Client: Which surface does this nanobody cover on its target, a polymerase beta nucleotidyltransferase domain-containing protein from a Spirochaetota bacterium?

The target sequence is MSVDFGVDMKKVREFLKGKTEKRRLLLDERYERACRDFESIAGRVADELNPVRIYQWGSLLDRRRFSEISDIDIAVEGLNGPEEYFRTVGIAMDISSLPVDVVEMEKIPSDIADRIRKKGRIVYERKDQ

The starting nanobody is EVQLQASGGGLVQAGGSLRLSCAASGRTSDIKIMAWFRQAPGKEREFVTAIRWFDGSTSYTDSVKGRFTISRDNAKNTVYLEMNSLKPEDTAVYYCATKGVFYREIPTGGEEYDYWGQGTQVTVSS

In silico complex, binder last:
Amino acid sequence: MSVDFGVDMKKVREFLKGKTEKRRLLLDERYERACRDFESIAGRVADELNPVRIYQWGSLLDRRRFSEISDIDIAVEGLNGPEEYFRTVGIAMDISSLPVDVVEMEKIPSDIADRIRKKGRIVYERKDQ
Amino acid sequence: EVQLQASGGGLVQAGGSLRLSCAASGRTSDIKIMAWFRQAPGKEREFVTAIRWFDGSTSYTDSVKGRFTISRDNAKNTVYLEMNSLKPEDTAVYYCATKGVFYREIPTGGEEYDYWGQGTQVTVSS
């Protein structure tokens, strides 16, 4: 005679399967939103501030690395003074409700900047004249 | 890697209209600019029009301004080319192309574009 605790393990497994699928769908939606927001931020920064380059880096490069706590990581090269940095952050906050990490390539440690150049992806470049 | 499929070409009389489509698949995060180029028999490939993905801003070669319209559907990763008031001079194979890095100005040189679709033939009879 089996002991009945009022818990059907098949129903528990089905419930957990449903939660896992819902979490996966929500994470996919968050990733897609983050990608769209990155593109909008990069485009507005490029048009408004005309920096030298904008890089995508971090977990946005690979959906498998993107999590519920992941930032939108954006690196910018060639901003002129702190006012342009603050404007970049303002643009990011206007466009996205997700966390955005804005770094200036000239102000981070050189080994980190080199890693972004090597592993990151350039999305915008200013043309030389 | 982005795969591009152009379609919608055909035979039309002068003054007529056609609508081309270019659907992108694969690594569509690499789409920053989508462009149409064309190549007539015996001529070099030339820029026709392009659209920037993030804001929909466009550029057109002078010979098609006012007659052709590029548009996009971001949800489908597709661009369209509405061609009106077609002329025999518009006869060409039309190619779509995409670029994964954008500039403030849309580039018009084919060498700037990373991925290319197979063409679709447009023939405009007199």
């Amino acid at each position: 005679m089996s002991v009945d605790f009022g818990v059907d393990m098949k129903k528990v497994r089905e419930f957990l399967k449903g939660k896992t699928e819902k979490r996966r769908l929500l994470l996919d939606e968050r990733y897609e939103r983050a990608c769209r927001d990155f593109e909008s931020i990069a485009g507005r920064v490029a048009d408004e501030l005309n920096p030298v380059r904008i890089y995508q880096w971090g977990s946005l490069l690979d959906r498998r690395r993107f999590s519920e706590i992941s930032d939108i990581d954006i690196a910018v090269e060639g901003l002129n003074g702190p006012e342009e940095y603050f404007r970049t952050v303002g643009i990011a906050m206007d466009i996205s409700s997700l966390p955005v990490d804005v770094v200036e390539m000239e102000k981070i440690p050189s080994d980190i900047a080199d890693r972004i150049r090597k592993k990151g992806r350039i999305v915008y470049e200013r043309k030389d004249q | 890697e982005v795969q591009l499929q152009a379609s919608g070409g055909g035979l039309v009389q002068a003054g007529g209209s056609l609508r081309l489509s270019c659907a992108a698949s694969g690594r569509t995060s690499d789409i920053k600019i989508m462009a149409w180029f064309r190549q007539a028999p015996g001529k070099e490939r030339e820029f026709v029009t392009a659209i920037r993905w993030f804001d929909g801003s466009t550029s057109y070669t002078d010979s098609v301004k006012g007659r052709f319209t590029i548009s996009r559907d971001n949800a489908k990763n597709t661009v369209y080319l509405e061609m009106n008031s077609l002329k025999p001079e518009d006869t060409a194979v039309y190619y779509c192309a995409t670029k994964g890095v954008f500039y403030r100005e849309i580039p018009t040189g084919g060498e700037e574009y990373d991925y290319w679709g197979q063409g679709t033939q447009v023939t405009v009879s007199s």

Consultant: It covers one face of a helix, including E39, G43, A46 and D47, and a strand running from R121 to E125, along with loop residues N50 and K127. Numbering is sequential along each chain, with no antibody scheme. All the structures and binding changes I describe are computed, not measured.

Client: With F102Y and R104N in CDR3, does the nanobody hold on as well as before?

Consultant: No, it is predicted to hold on far less well. In the starting design, our incumbent, F102 lies against the target's G43, A46, V123 and Y124 and makes backbone hydrogen bonds to V123 and E125. R104 touches A46, N50 and Y124 and hydrogen-bonds to the D47 backbone. The candidate has no reliable pose, so I cannot apportion blame.

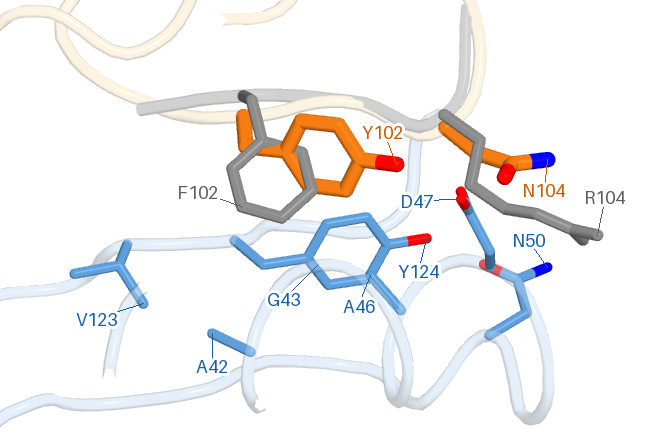
F102Y and R104N near G43, A46, D47, N50, V123 and Y124, with old side chains gray, new ones orange and target residues blue. Only one of the repeated predictions is pictured each time, with dashes for its possible hydrogen bonds; the text goes by what most predictions agree on, which may be fewer bonds.

Client: Your verdict on S29T in CDR1: tighter, looser or the same?

Consultant: About the same, as modelled. Serine makes a backbone hydrogen bond with the target's R121, whereas threonine only grazes R121 and E39. That bond seems dispensable, and the incumbent stays.

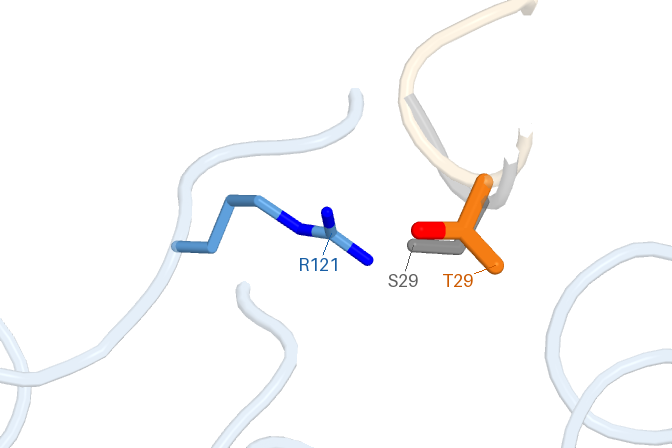
S29T beside the target's R121.

Client: What does I31V, also in CDR1, do to binding?

Consultant: Essentially nothing, by prediction. Neither isoleucine nor valine keeps in contact with the target, which probably explains why removing one carbon matters little. We keep I31.

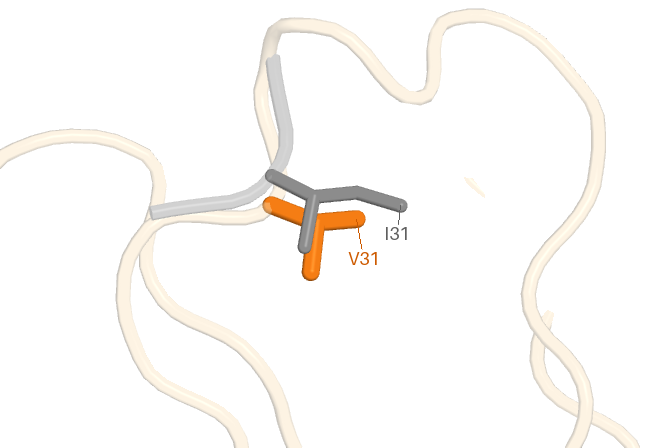
I31V, with no target residue near enough to draw.

Client: Is D30Q with R104F favourable or unfavourable?

Consultant: Strongly unfavourable in the prediction. D30 in CDR1 forms a salt bridge with the target's R121, which glutamine cannot, and phenylalanine cannot donate R104's hydrogen bond to D47. No convincing complex emerges, and either mutation could be responsible.

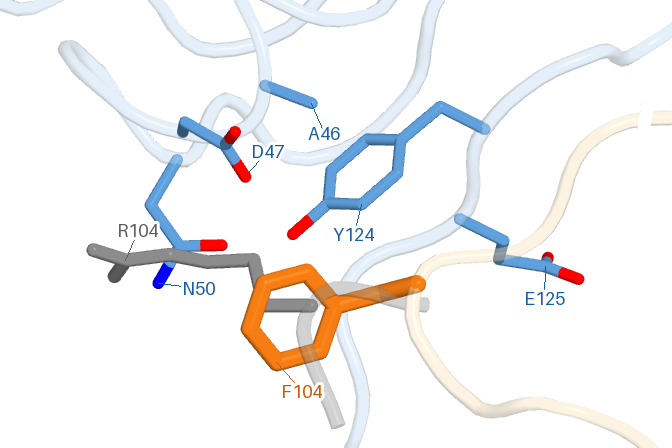
R104F among the target's A46, D47, N50, Y124 and E125.

Client: My colleague thinks D55P with Y103R binds more poorly than the incumbent. Is that so?

Consultant: Yes, it is expected to bind far more poorly. D55 in CDR2 sits near the target's like-charged D47, and Y103 in CDR3 rests on E125 and K127. Proline removes a possible repulsion but constrains the loop, while arginine brings positive charge toward K127. Without a dependable pose, both explanations remain guesses.

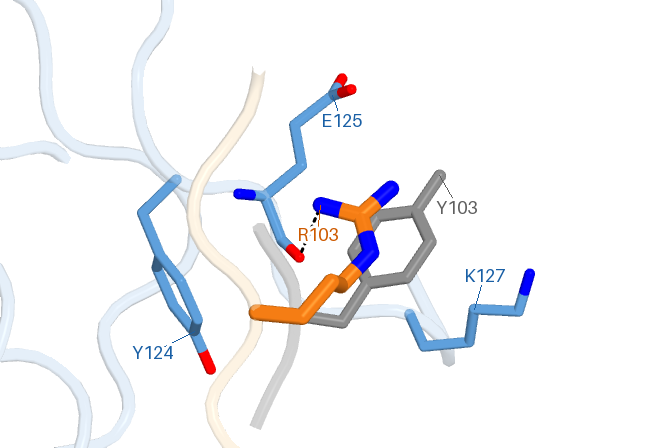
Y103R beside the target's Y124, E125 and K127.

Client: Does the D30Y candidate keep its grip?

Consultant: Yes, its modelled grip is about equal. The salt bridge with the target's R121 gives way to tyrosine lying against that arginine. Negative charge here appears unnecessary, but with no gain D30 stays.

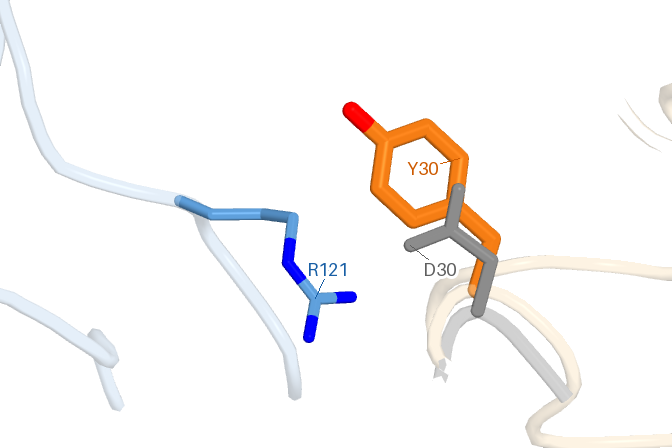
D30Y next to the target's R121.

Client: Tighter, looser or the same for R52K in CDR2?

Consultant: Looser, the prediction says. R52 forms a salt bridge with the target's D47, but lysine finds no lasting contact, and the binder's R104 also loses touch with A46. Charge alone seems insufficient: arginine's longer reach and broad guanidinium group probably suit this carboxylate better.

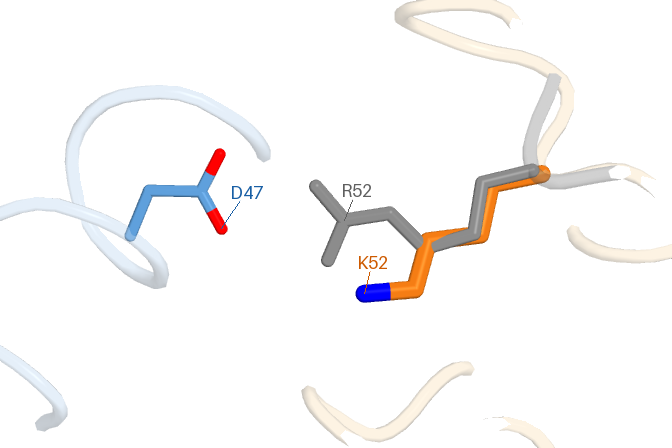
R52K near the target's D47.

Client: What follows for binding from D30E?

Consultant: Predicted binding is about unchanged. Glutamate keeps the charge, yet rests against the target's R121 without the salt bridge. As with tyrosine, losing that bridge costs little, so the incumbent stands.

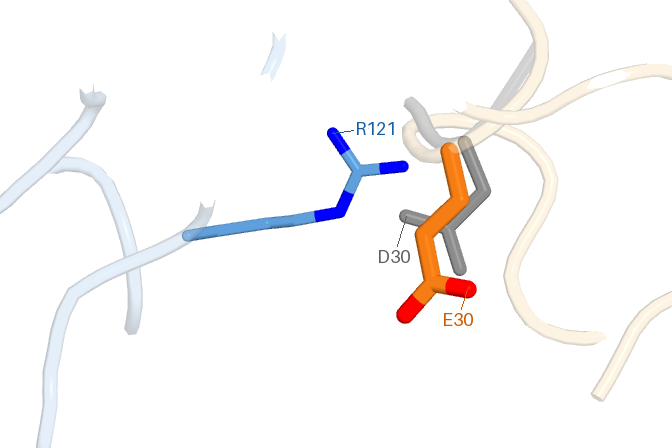
D30E alongside the target's R121.

Client: Would you call F54Y with E112D favourable or unfavourable?

Consultant: Favourable, as computed, and this becomes the incumbent. In CDR2, F54 touches only the target's G43. Y54 spreads over S40, G43 and R44 and hydrogen-bonds to D47 and the G43 backbone. In CDR3, E112's salt bridge with K127 dwindles to a glancing contact with the shorter aspartate. Tyrosine's hydroxyl is a plausible source of the gain, but neither mutation is tested alone.

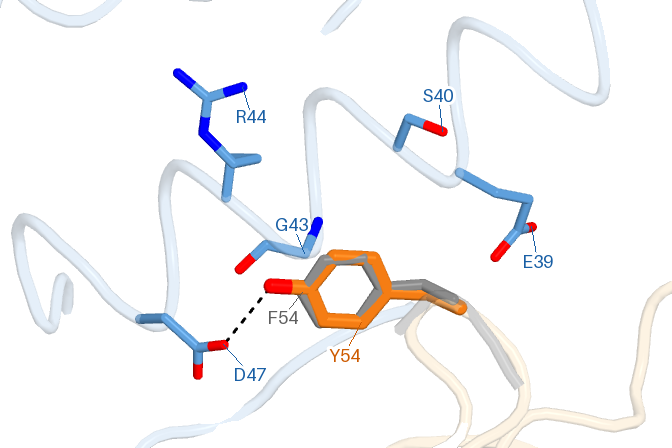
F54Y against the target's E39, S40, G43, R44 and D47.

Client: My colleague expects G100R in CDR3 to bind worse than this new incumbent. What is your opinion?

Consultant: No, it is predicted to bind more strongly, and it takes over. Glycine just brushes the target's I122 and V123, and arginine has no persistent target contact. The binder's V101 even loses its packing on V123, and F102 its packing on G43. The contacts do not explain the improvement.

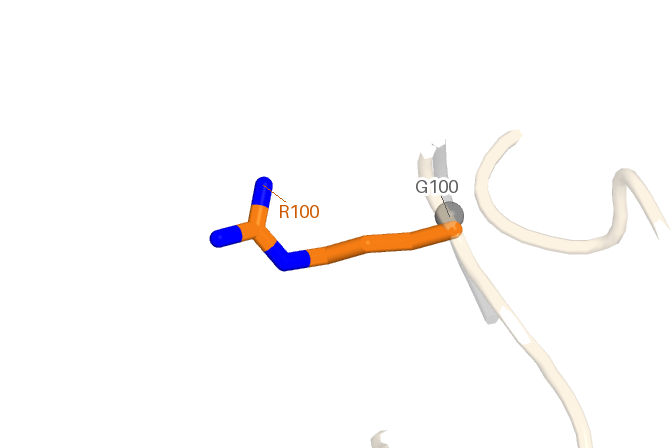
G100R, with no target residue within drawing range.

Client: Does a candidate with R52M and F102I hold on just as well?

Consultant: No, its predicted hold is much weaker, and it settles into no trustworthy pose. Methionine cannot replace R52's salt bridge with the target's D47. Isoleucine puts a branch close to the backbone where F102 bonds with V123 and E125. The earlier lysine result makes losing R52 suspect, but the two effects cannot be separated.

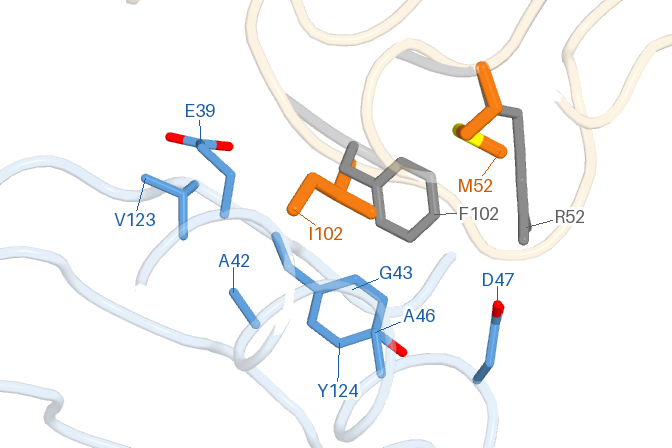
F102I and R52M laid onto the earlier design's pose, near the target's E39, G43, A46, D47, V123 and Y124.

Client: And your verdict on R104P?

Consultant: Much looser, as modelled. In the incumbent, R104 lies against the target's A46, D47 and N50 and hydrogen-bonds to the D47 backbone. Proline touches only Y124, and the binder's F102 loses its backbone bond to E125. I infer that arginine anchors CDR3 to the end of the helix, and that proline may also distort the strand pairing.

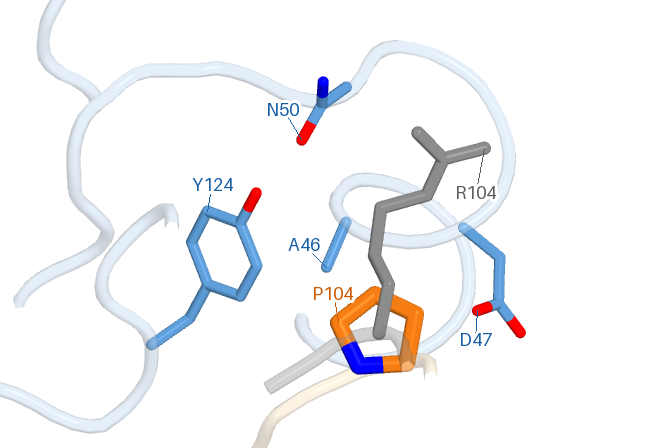
R104P near the target's A46, D47, N50 and Y124.

Client: What consequence does F102L have?

Consultant: Predicted binding becomes stronger, making this the incumbent. Leucine keeps the backbone hydrogen bonds to the target's V123 and E125 and the packing on Y124, while giving up phenylalanine's contact with A46. An aromatic ring is evidently not required. The smaller, flexible side chain may fit more easily, though no new contact accounts for the gain.

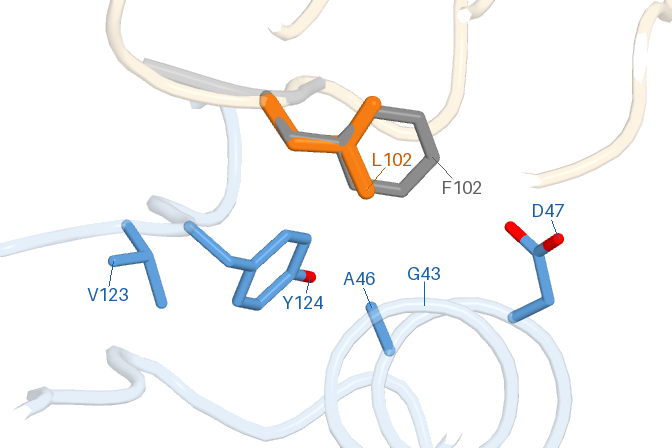
F102L among the target's G43, A46, D47, V123 and Y124.

Client: Is R27I in CDR1 favourable or unfavourable?

Consultant: Neither; it looks neutral in the prediction. R27 sits near the target's similarly charged R121, and isoleucine makes no regular contact. Any repulsion seems too mild to matter, so R27 stays.

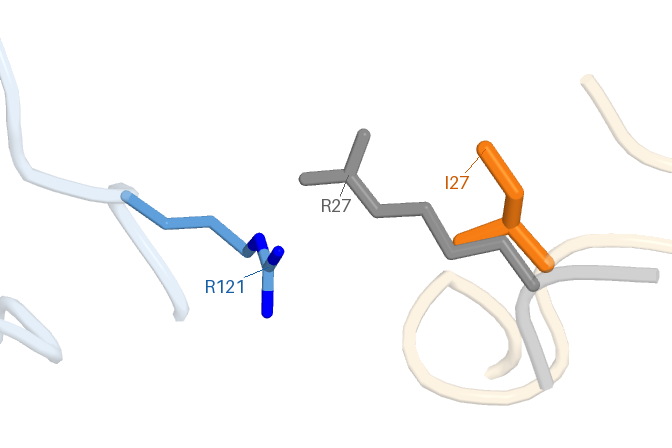
R27I near the target's R121.

Client: My colleague suspects that R27H with Y54E binds less well than the incumbent. Do you agree?

Consultant: Yes, the prediction is far worse, with no credible pose. Histidine largely removes the positive charge near the target's R121. Glutamate discards Y54's ring, which covers S40, G43, R44 and D47, and brings negative charge toward D47, its hydrogen-bond partner. Since position 27 tolerates isoleucine, Y54E is the likelier cause, though it is not isolated.

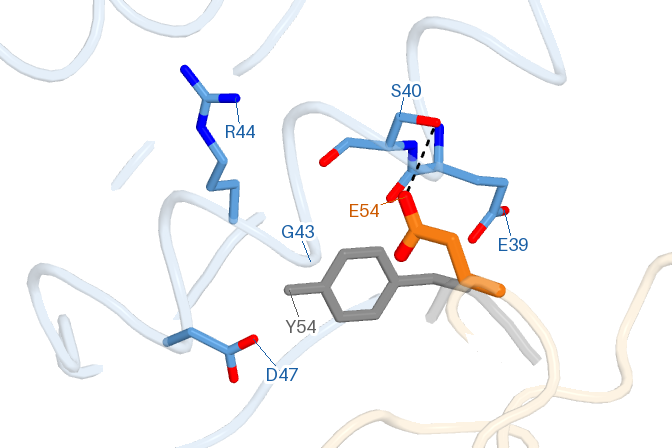
Y54E facing the target's E39, S40, G43, R44 and D47.

Client: Which design comes out best overall?

Consultant: The one carrying F54Y, G100R, F102L and E112D. It is predicted to bind far better than the start, with a confidently modelled interface in which D112 does form a salt bridge with the target's K127.

Its sequence is EVQLQASGGGLVQAGGSLRLSCAASGRTSDIKIMAWFRQAPGKEREFVTAIRWYDGSTSYTDSVKGRFTISRDNAKNTVYLEMNSLKPEDTAVYYCATKRVLYREIPTGGEDYDYWGQGTQVTVSS

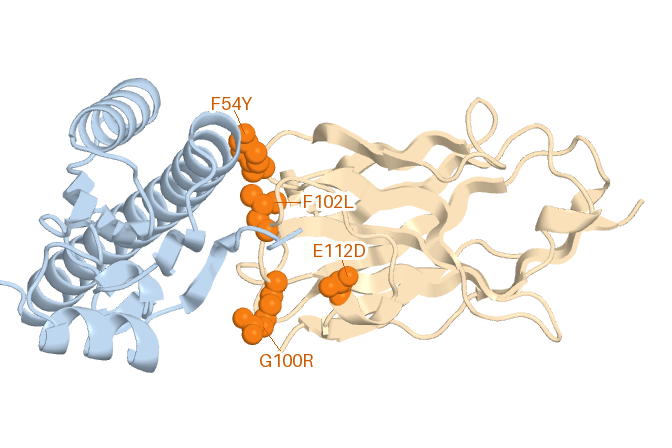
The whole final complex, with the target pale blue, the binder pale orange and side chains that differ from the start as orange spheres.

Client: So what does this target want from a binder?

Consultant: The predictions favour a grip on both helix and strand. On the helix, the target's D47 is the focus. The binder's R52 forms a salt bridge with it, R104 bonds to its backbone, and Y54 offers it a hydroxyl while laying a ring over the small G43. Tyrosine's advantage there is seen only together with E112D.

Along the strand, they favour a CDR3 backbone that pairs with the target's V123 and E125, with leucine preferred to phenylalanine at 102 and V101 and Y103 packing alongside. Arginine beats glycine at 100 for reasons the contacts do not reveal. The binder's K32 and D112 pair with the target's E39 and K127, though their individual worth is untested. CDR1 positions 27, 29, 30 and 31 tolerate the single mutations tried but gain nothing.

The predictions argue against lysine at 52 and proline at 104. Other replacements of those arginines, glutamate at 54, proline at 55, tyrosine or isoleucine at 102 and arginine at 103 fare badly only in pairs, so they call for caution without being individually ruled out.